# Designing a minibinder for a PucR helix-turn-helix protein

The target is a PucR C-terminal helix-turn-helix domain-containing protein from Mycobacterium.

Target sequence: MRQFALTRPEAPNLAIGTLSSGVEGFRQSHREAESARRVALVGKREPTVIAASDPGLSIAALLSGDVAETRGWVLNVLGGLAGDEENDARLRETLRVFLSCGCSYKTAAEELNLHFNTVKYRVGRAVARRGREIGEDRLDLELALLICHWYGAAVLQPR

Starting binder sequence: DTRYQAFFVETKSDARIFLNQLLDDAEVEGNKEFASRVEELLEILEESGYEDYFAVVIEVKSEEDLNAYLYAYDEELGEYVNLSDN

This is the structural model for those sequences.
Amino acid sequence: MRQFALTRPEAPNLAIGTLSSGVEGFRQSHREAESARRVALVGKREPTVIAASDPGLSIAALLSGDVAETRGWVLNVLGGLAGDEENDARLRETLRVFLSCGCSYKTAAEELNLHFNTVKYRVGRAVARRGREIGEDRLDLELALLICHWYGAAVLQPR
Amino acid sequence: DTRYQAFFVETKSDARIFLNQLLDDAEVEGNKEFASRVEELLEILEESGYEDYFAVVIEVKSEEDLNAYLYAYDEELGEYVNLSDN
């Protein structure tokens, strides 16, 4: 079965809508592909292949019309972890994957292709940089990390 | 205040992998002093006669002031011994 993909000659990114049937299915697939493309453009992701089924992309697309307010919320949730340097990005990615794996260091290490102890070390550094433990606001934390994953610098503390 | 965290590693191969990833993180963070310390521990690890049951202890004085120590379990002594401070 072939996935339908929307691409443009002047764009390096590939945005793929989900396969659906019928006239309404075609319209939905088109809307999904356009939403994924908007997320890719806001996040300035290069090179990238983006599908509407990618984790958290639909939520990011819903927020695409209010990036400035989303940035303020992300900075509030992440504190010092919201920096836009490479080491901040490594800590955020490791923490995001760890949480998505049910707080399993082993599973996150397999996903990230890292040693278990490296994940444990980075999660500790991420929590310390954030300045707060993972607690009652875990859902907000996971959402903020997903938004950073998709939007990058657009929602991070500029340098 | 200074904080310590111990990371236990079962084999020399796993210890090498962990220390190399720690080194990469230290370099990305621009912490040259900590990176140099981790390189020293990698050398000690490879030169040691121990093959199994290691611990790496990270000393955190601040976010930018990190140190590390390498231990191995000595079966004759029945305890972990510090390889990095000899």
């Amino acid at each position: 079965m072939r996935q339908f993909a929307l691409t443009r000659p002047e764009a390096p990114n590939l945005a793929i809508g989900t396969l659906s049937s019928g006239v309404e299915g075609f319209r939905q697939s088109h809307r999904e592909a356009e939403s994924a493309r908007r997320v890719a453009l806001v996040g300035k992701r290069e090179p990238t292949v983006i599908a509407a089924s990618d984790p958290g992309l639909s939520i990011a697309a819903l927020l695409s019309g209010d990036v400035a307010e989303t940035r303020g919320w992300v900075l509030n949730v992440l504190g010092g972890l919201a920096g836009d340097e490479e080491n901040d990005a490594r800590l955020r990615e490791t923490l995001r994957v760890f949480l998505s794996c049910g707080c399993s260091y082993k599973t996150a290490a397999e996903e990230l292709n890292l040693h278990f102890n490296t994940v444990k070390y980075r999660v500790g550094r991420a929590v310390a940089r954030r300045g707060r433990e993972i607690g009652e606001d875990r859902l907000d934390l996971e959402l903020a990390l997903l938004i950073c994953h998709w939007y990058g610098a657009a929602v991070l503390q500029p340098r | 205040d200074t904080r310590y965290q111990a990371f236990f590693v079962e084999t020399k191969s796993d210890a090498r992998i962990f220390l190399n990833q720690l080194l990469d993180d230290a370099e990305v963070e621009g912490n040259k002093e900590f990176a140099s310390r981790v390189e020293e521990l990698l050398e000690i690890l490879e030169e040691s006669g121990y093959e199994d049951y290691f611990a790496v202890v990270i000393e955190v004085k601040s976010e930018e002031d990190l140190n590390a120590y390498l231990y191995a379990y000595d079966e004759e002594l029945g305890e972990y011994v510090n390889l990095s401070d000899n």

None of these binders has been made or tested, so all structures and binding effects are predictions.

## Design 1

Problem: The starting binder, our first template, has no reliably modelled position on the target. Is Q5M, in its first strand, favourable or unfavourable for binding?

Solution: Favourable, by prediction. M5 rests against target Y121 and G124, which may help settle the binder in place. This design becomes the template.

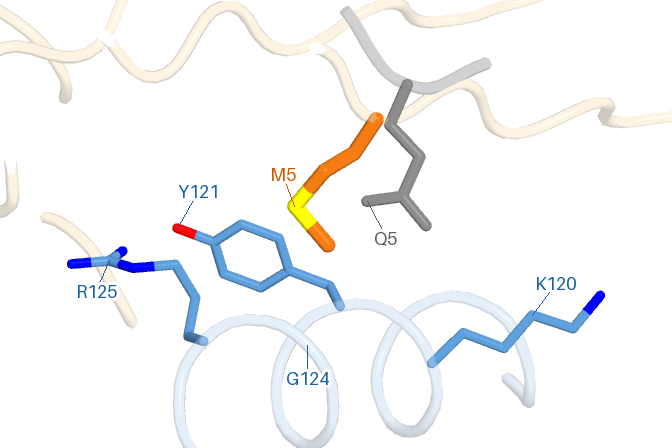
Q5M near target K120, Y121, G124 and R125, with the old side chain gray, the new one orange and target residues blue. Here and below, any dashes link polar atoms that lie close in one sampled model; the discussion ignores those that don't recur across predictions.

## Design 2

Problem: In the first strand, M5 touches target Y121 and G124, and F7 lies against target N117, K120 and Y121. E46, in the second helix, makes no lasting contact. Is M5E/F7Y/E46D worth pursuing?

Solution: Yes, it is predicted to bind far better. Y7 keeps the same partners, E5 only grazes Y121, and D46 has no steady partner. Binder E63 gains a hydrogen bond to the backbone of target R129 and loses a salt bridge to target R125. No single change can be credited, and all three enter the template.

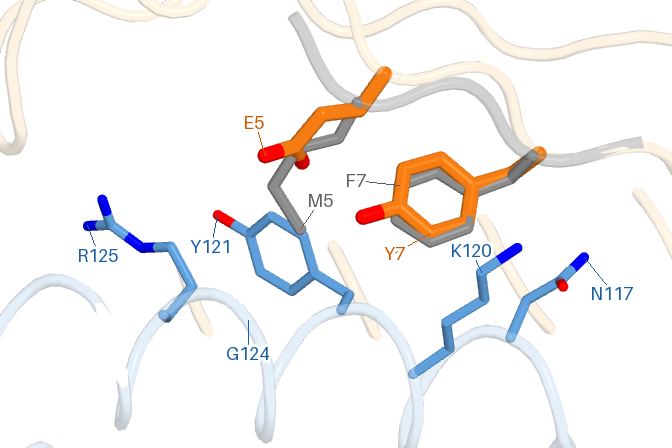
F7Y and M5E near target N117, K120, Y121 and R125.

## Design 3

Problem: Binder E5 and F34, the latter in the second helix, graze target Y121. E29, in the first helix, touches target N87 and forms salt bridges with target R125 and R129. In which direction does E5L/E29F/F34Y shift affinity?

Solution: Sharply downward, as predicted, and the template stays. The binder no longer has a dependable pose. Removing acidic groups near a basic surface may contribute, but the changes cannot be separated.

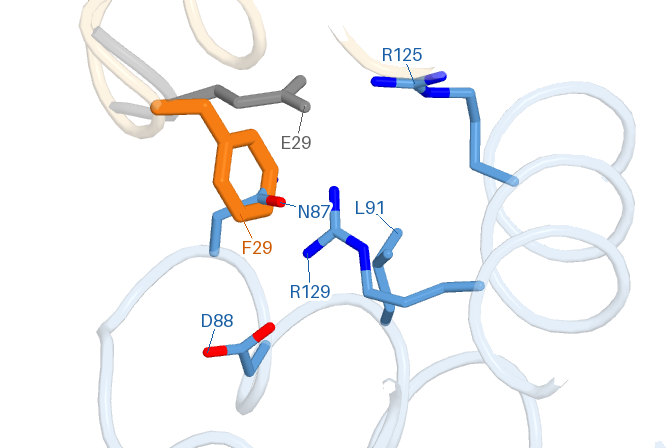
E29F laid onto the template's pose, near target N87, L91, R125 and R129.

## Design 4

Problem: Binder Y7 lies against target N117, K120 and Y121. What consequence does Y7K have for binding?

Solution: Predicted binding becomes much weaker, so Y7 stays. No convincing placement remains. Lysine probably fails to replace the ring's broad packing surface, and it would put positive charge near K120.

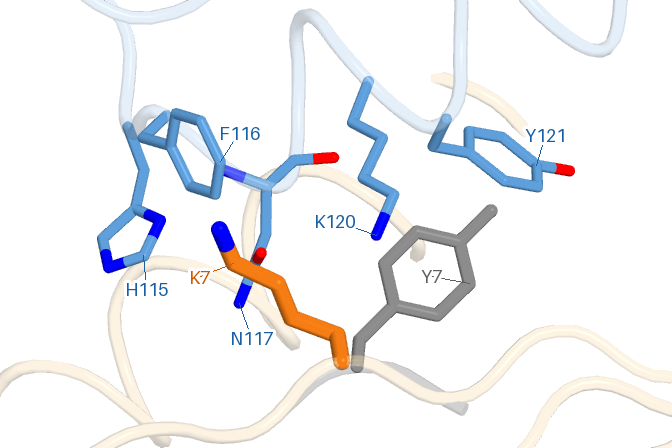
Y7K laid onto the template's pose, near target N117, K120 and Y121.

## Design 5

Problem: Binder E29 touches target N87 and pairs with target R125 and R129. How does E29D compare with the template in affinity?

Solution: It matches the template closely in predicted affinity and is not adopted. The shorter D29 retains only the R125 salt bridge, while binder E63 loses a backbone hydrogen bond to R125. Glutamate's full reach seems dispensable.

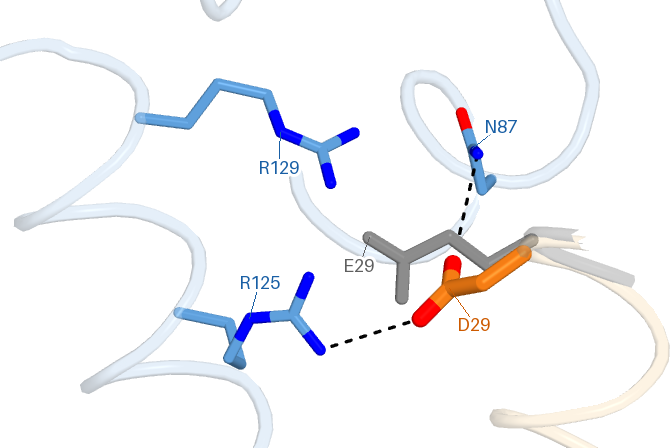
E29D near target N87, R125 and R129.

## Design 6

Problem: D14, in the binder's first helix, rests against target H115, a loop residue. Which way does binding move with D14I?

Solution: Steeply downward in the model, so D14 stays. I14 still touches H115, and the contacts do not explain the drop. Aspartate's polarity, or its fit near the start of a helix, may matter.

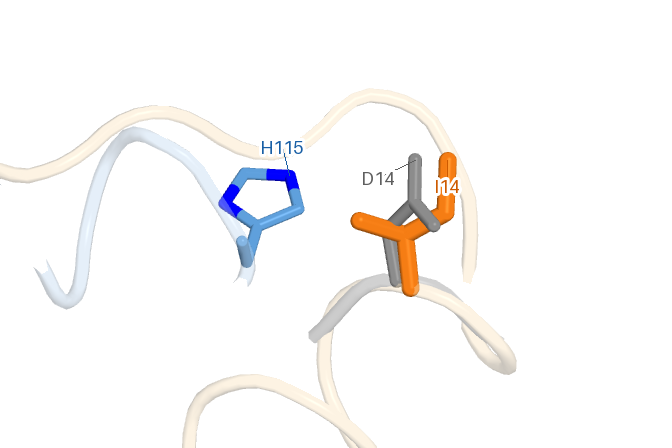
D14I beside target H115.

## Design 7

Problem: F18, in the binder's first helix, sits against target N117 and T118. Is F18V favourable or unfavourable for binding?

Solution: It is predicted to be strongly unfavourable and is dropped. The pose becomes uncertain. Valine is probably too short to fill the ring's space, and its branching suits a helix less well.

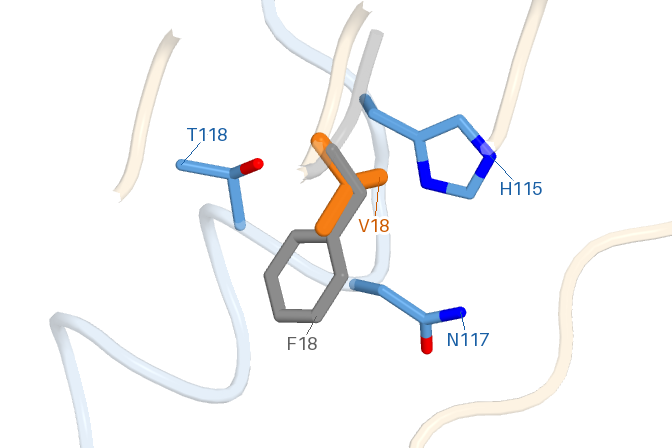
F18V near target H115, N117 and T118.

## Design 8

Problem: The template's F18 covers target N117 and T118. Is F18Y worth pursuing for binding?

Solution: No, it is expected to bind worse, and F18 stays. Y18 keeps those partners and also touches target H115, so lost contacts are not the explanation. The added hydroxyl may be awkward to accommodate.

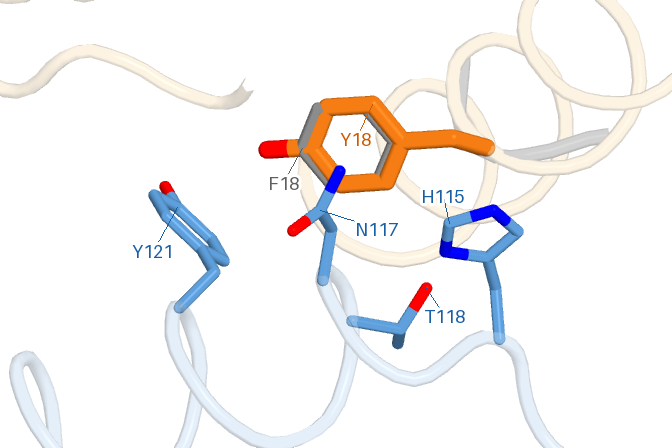
F18Y near target H115, N117, T118 and Y121.

## Design 9

Problem: F8, in the binder's first strand, hydrogen-bonds through its backbone to target N117. In which direction does F8N shift affinity?

Solution: Upward, with a large predicted gain, and N8 joins the template. The backbone bond persists and no new contact explains the gain. A small polar side chain may suit this part of the binder's own structure better than a large nonpolar one.

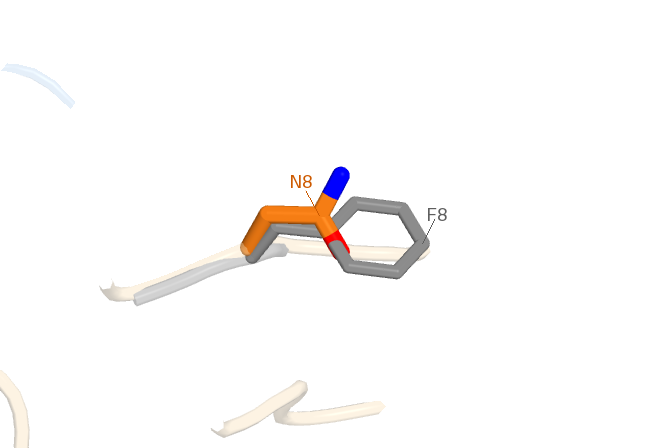
F8N, with no target residue close enough to be drawn.

## Design 10

Problem: L22, in the binder's first helix, lies against target Y121. What consequence does L22E have for binding?

Solution: Computed binding becomes far weaker, so L22 stays. The model cannot place the binder with confidence. A carboxylate is probably a poor substitute for leucine against an aromatic ring, where it would be partly shielded from water.

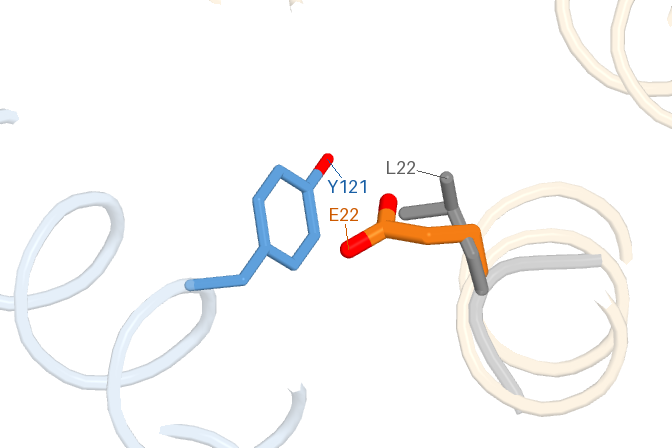
L22E laid onto the template's pose, beside target Y121.

## Design 11

Problem: Binder Y7 touches target N117, K120 and Y121, and N8 bonds through its backbone to N117. Binder E29 meets target N87, R125 and R129. How does Y7F/N8L/E29S compare with the template?

Solution: It falls far short in predicted affinity and is set aside. F7 and L8 preserve their positions' contacts, but S29 touches only N87. Binder R3 now sits near the like-charged R125, binder E63 gains a salt bridge to R125, and binder F18 loses a contact it has with target H115 in this template. A nonpolar residue at position 8 and poorer charge matching are both plausible causes, though neither is isolated.

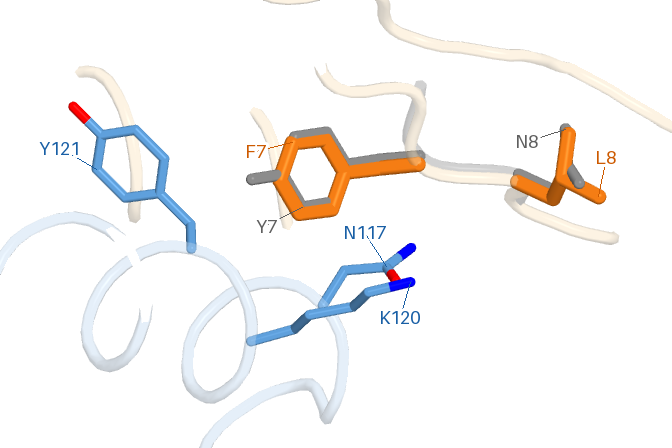
Y7F and N8L near target N117, K120 and Y121.

## Design 12

Problem: Binder E29 meets target N87, R125 and R129, while F34 brushes target Y121. E63, in a binder loop, makes a backbone hydrogen bond with R125; it also touches R129, pairs with its charge and bonds to its backbone. Which way does binding move with E29F/F34L/E63G?

Solution: Predicted binding stays about flat, and the template is kept. F29 lies against target N87 and L91, L34 still brushes Y121, and G63 has no lasting contact. Binder E5 picks up a salt bridge to R125. That pairing and the new packing may offset the losses. E29F is thus tolerated in this combination and need not be the cause of the drop in design 3.

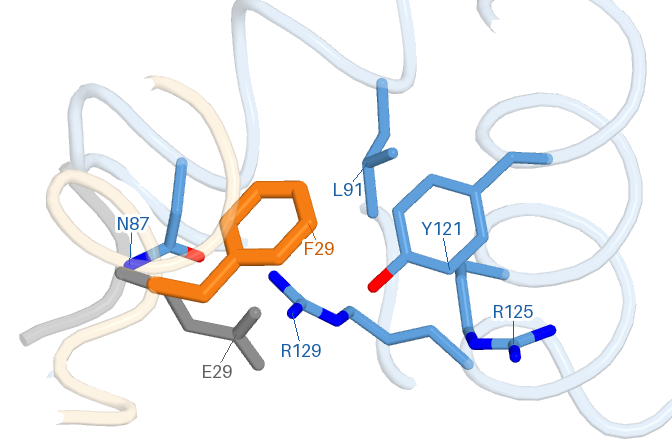
E29F near target N87, L91, R125 and R129.

## Design 13

Problem: The template's E29 touches target N87 and pairs with target R125 and R129. Is E29R favourable or unfavourable for binding?

Solution: Very unfavourable, by prediction, so E29 stays. R29 still touches N87 but brings positive charge close to R129. Binder E5 and E63 gain salt bridges to R125, yet E63 loses its hydrogen bonds with R125 and R129, and binder F18 leaves target H115. Repulsion is the likely cause, since this position can accept aspartate or, alongside other changes, phenylalanine.

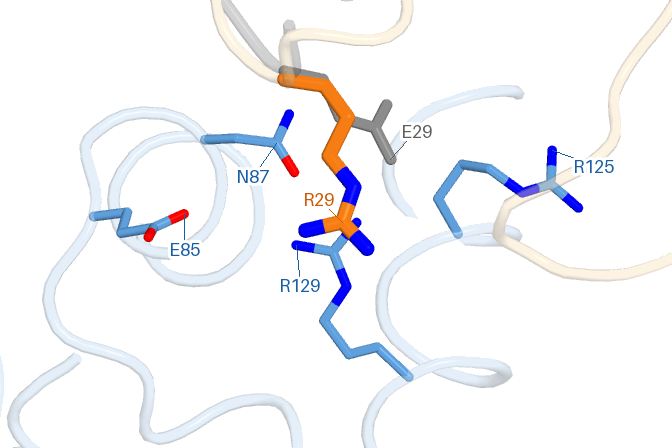
E29R near target E85, N87, R125 and R129.

## Design 14

Problem: D25, in the binder's first helix, forms salt bridges with target R90 and R122. Is D25G worth pursuing for binding?

Solution: No, it is predicted to bind much worse, and D25 stays. G25 only grazes target N87 and the binder shifts, separating its F18 from target H115 and its E29 from target R129. The aspartate probably anchors the helix, which glycine may also make less stable.

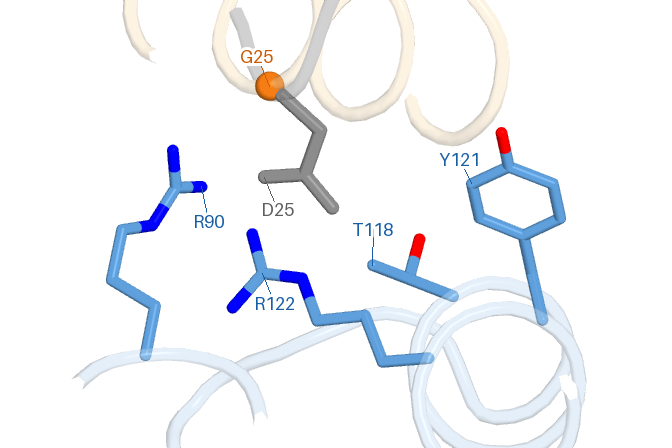
D25G near target R90, T118, Y121 and R122.

## Design 15

Problem: Binder F18 rests on target H115, N117 and T118. In which direction does F18S shift affinity?

Solution: Far downward in the prediction, so F18 stays. S18 touches H115 and hydrogen-bonds to N117. Binder E10 also bonds to N117, and binder F34 and V60 settle against Y121 of the target. However, the binder's Y7–Y121 and D14–H115 packing and its N8 backbone bond to N117 disappear. The new contacts apparently cannot replace the ring, which may hold its neighbours in position.

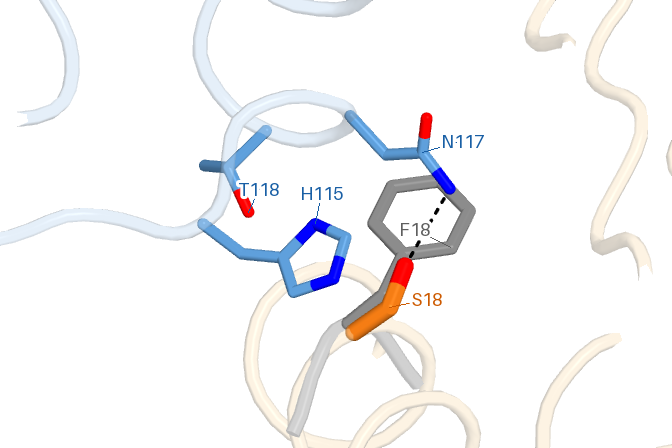
F18S near target H115, N117 and T118.

## What the target wants

The best binder overall is design 9. It carries Q5E/F7Y/F8N/E46D relative to the start and is predicted to bind far better, with a confidently modelled interface.

Final binder sequence: DTRYEAYNVETKSDARIFLNQLLDDAEVEGNKEFASRVEELLEILDESGYEDYFAVVIEVKSEEDLNAYLYAYDEELGEYVNLSDN

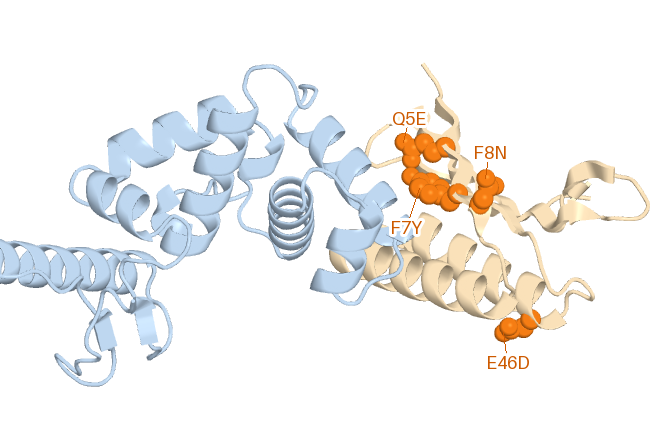
The final complex, with the target pale blue, the binder pale orange and side chains that differ from the start as orange spheres.

The predictions favour nonpolar packing around target N117, T118 and Y121: an aromatic ring at binder position 7, phenylalanine at 18 and leucine at 22, with binder I58 also against Y121. They disfavour lysine at 7, glutamate at 22, and either a smaller side chain or an added hydroxyl at 18. Position 8 bonds to N117 through its backbone and does better with asparagine than phenylalanine.

Near target H115, the predictions prefer aspartate to isoleucine at binder position 14. Binder I17 touches H115 too, and binder Q21 hydrogen-bonds to its backbone and to T118, though neither position is varied here.

Against the target's arginines, the predictions favour an acidic binder surface. Binder D25 pairs with R90 and R122 and should not give way to glycine, while the unvaried D24 and V28 also meet R90. Binder E29 and E63 engage R125 and R129 but appear replaceable in some combinations. Positive charge at position 29 is best avoided.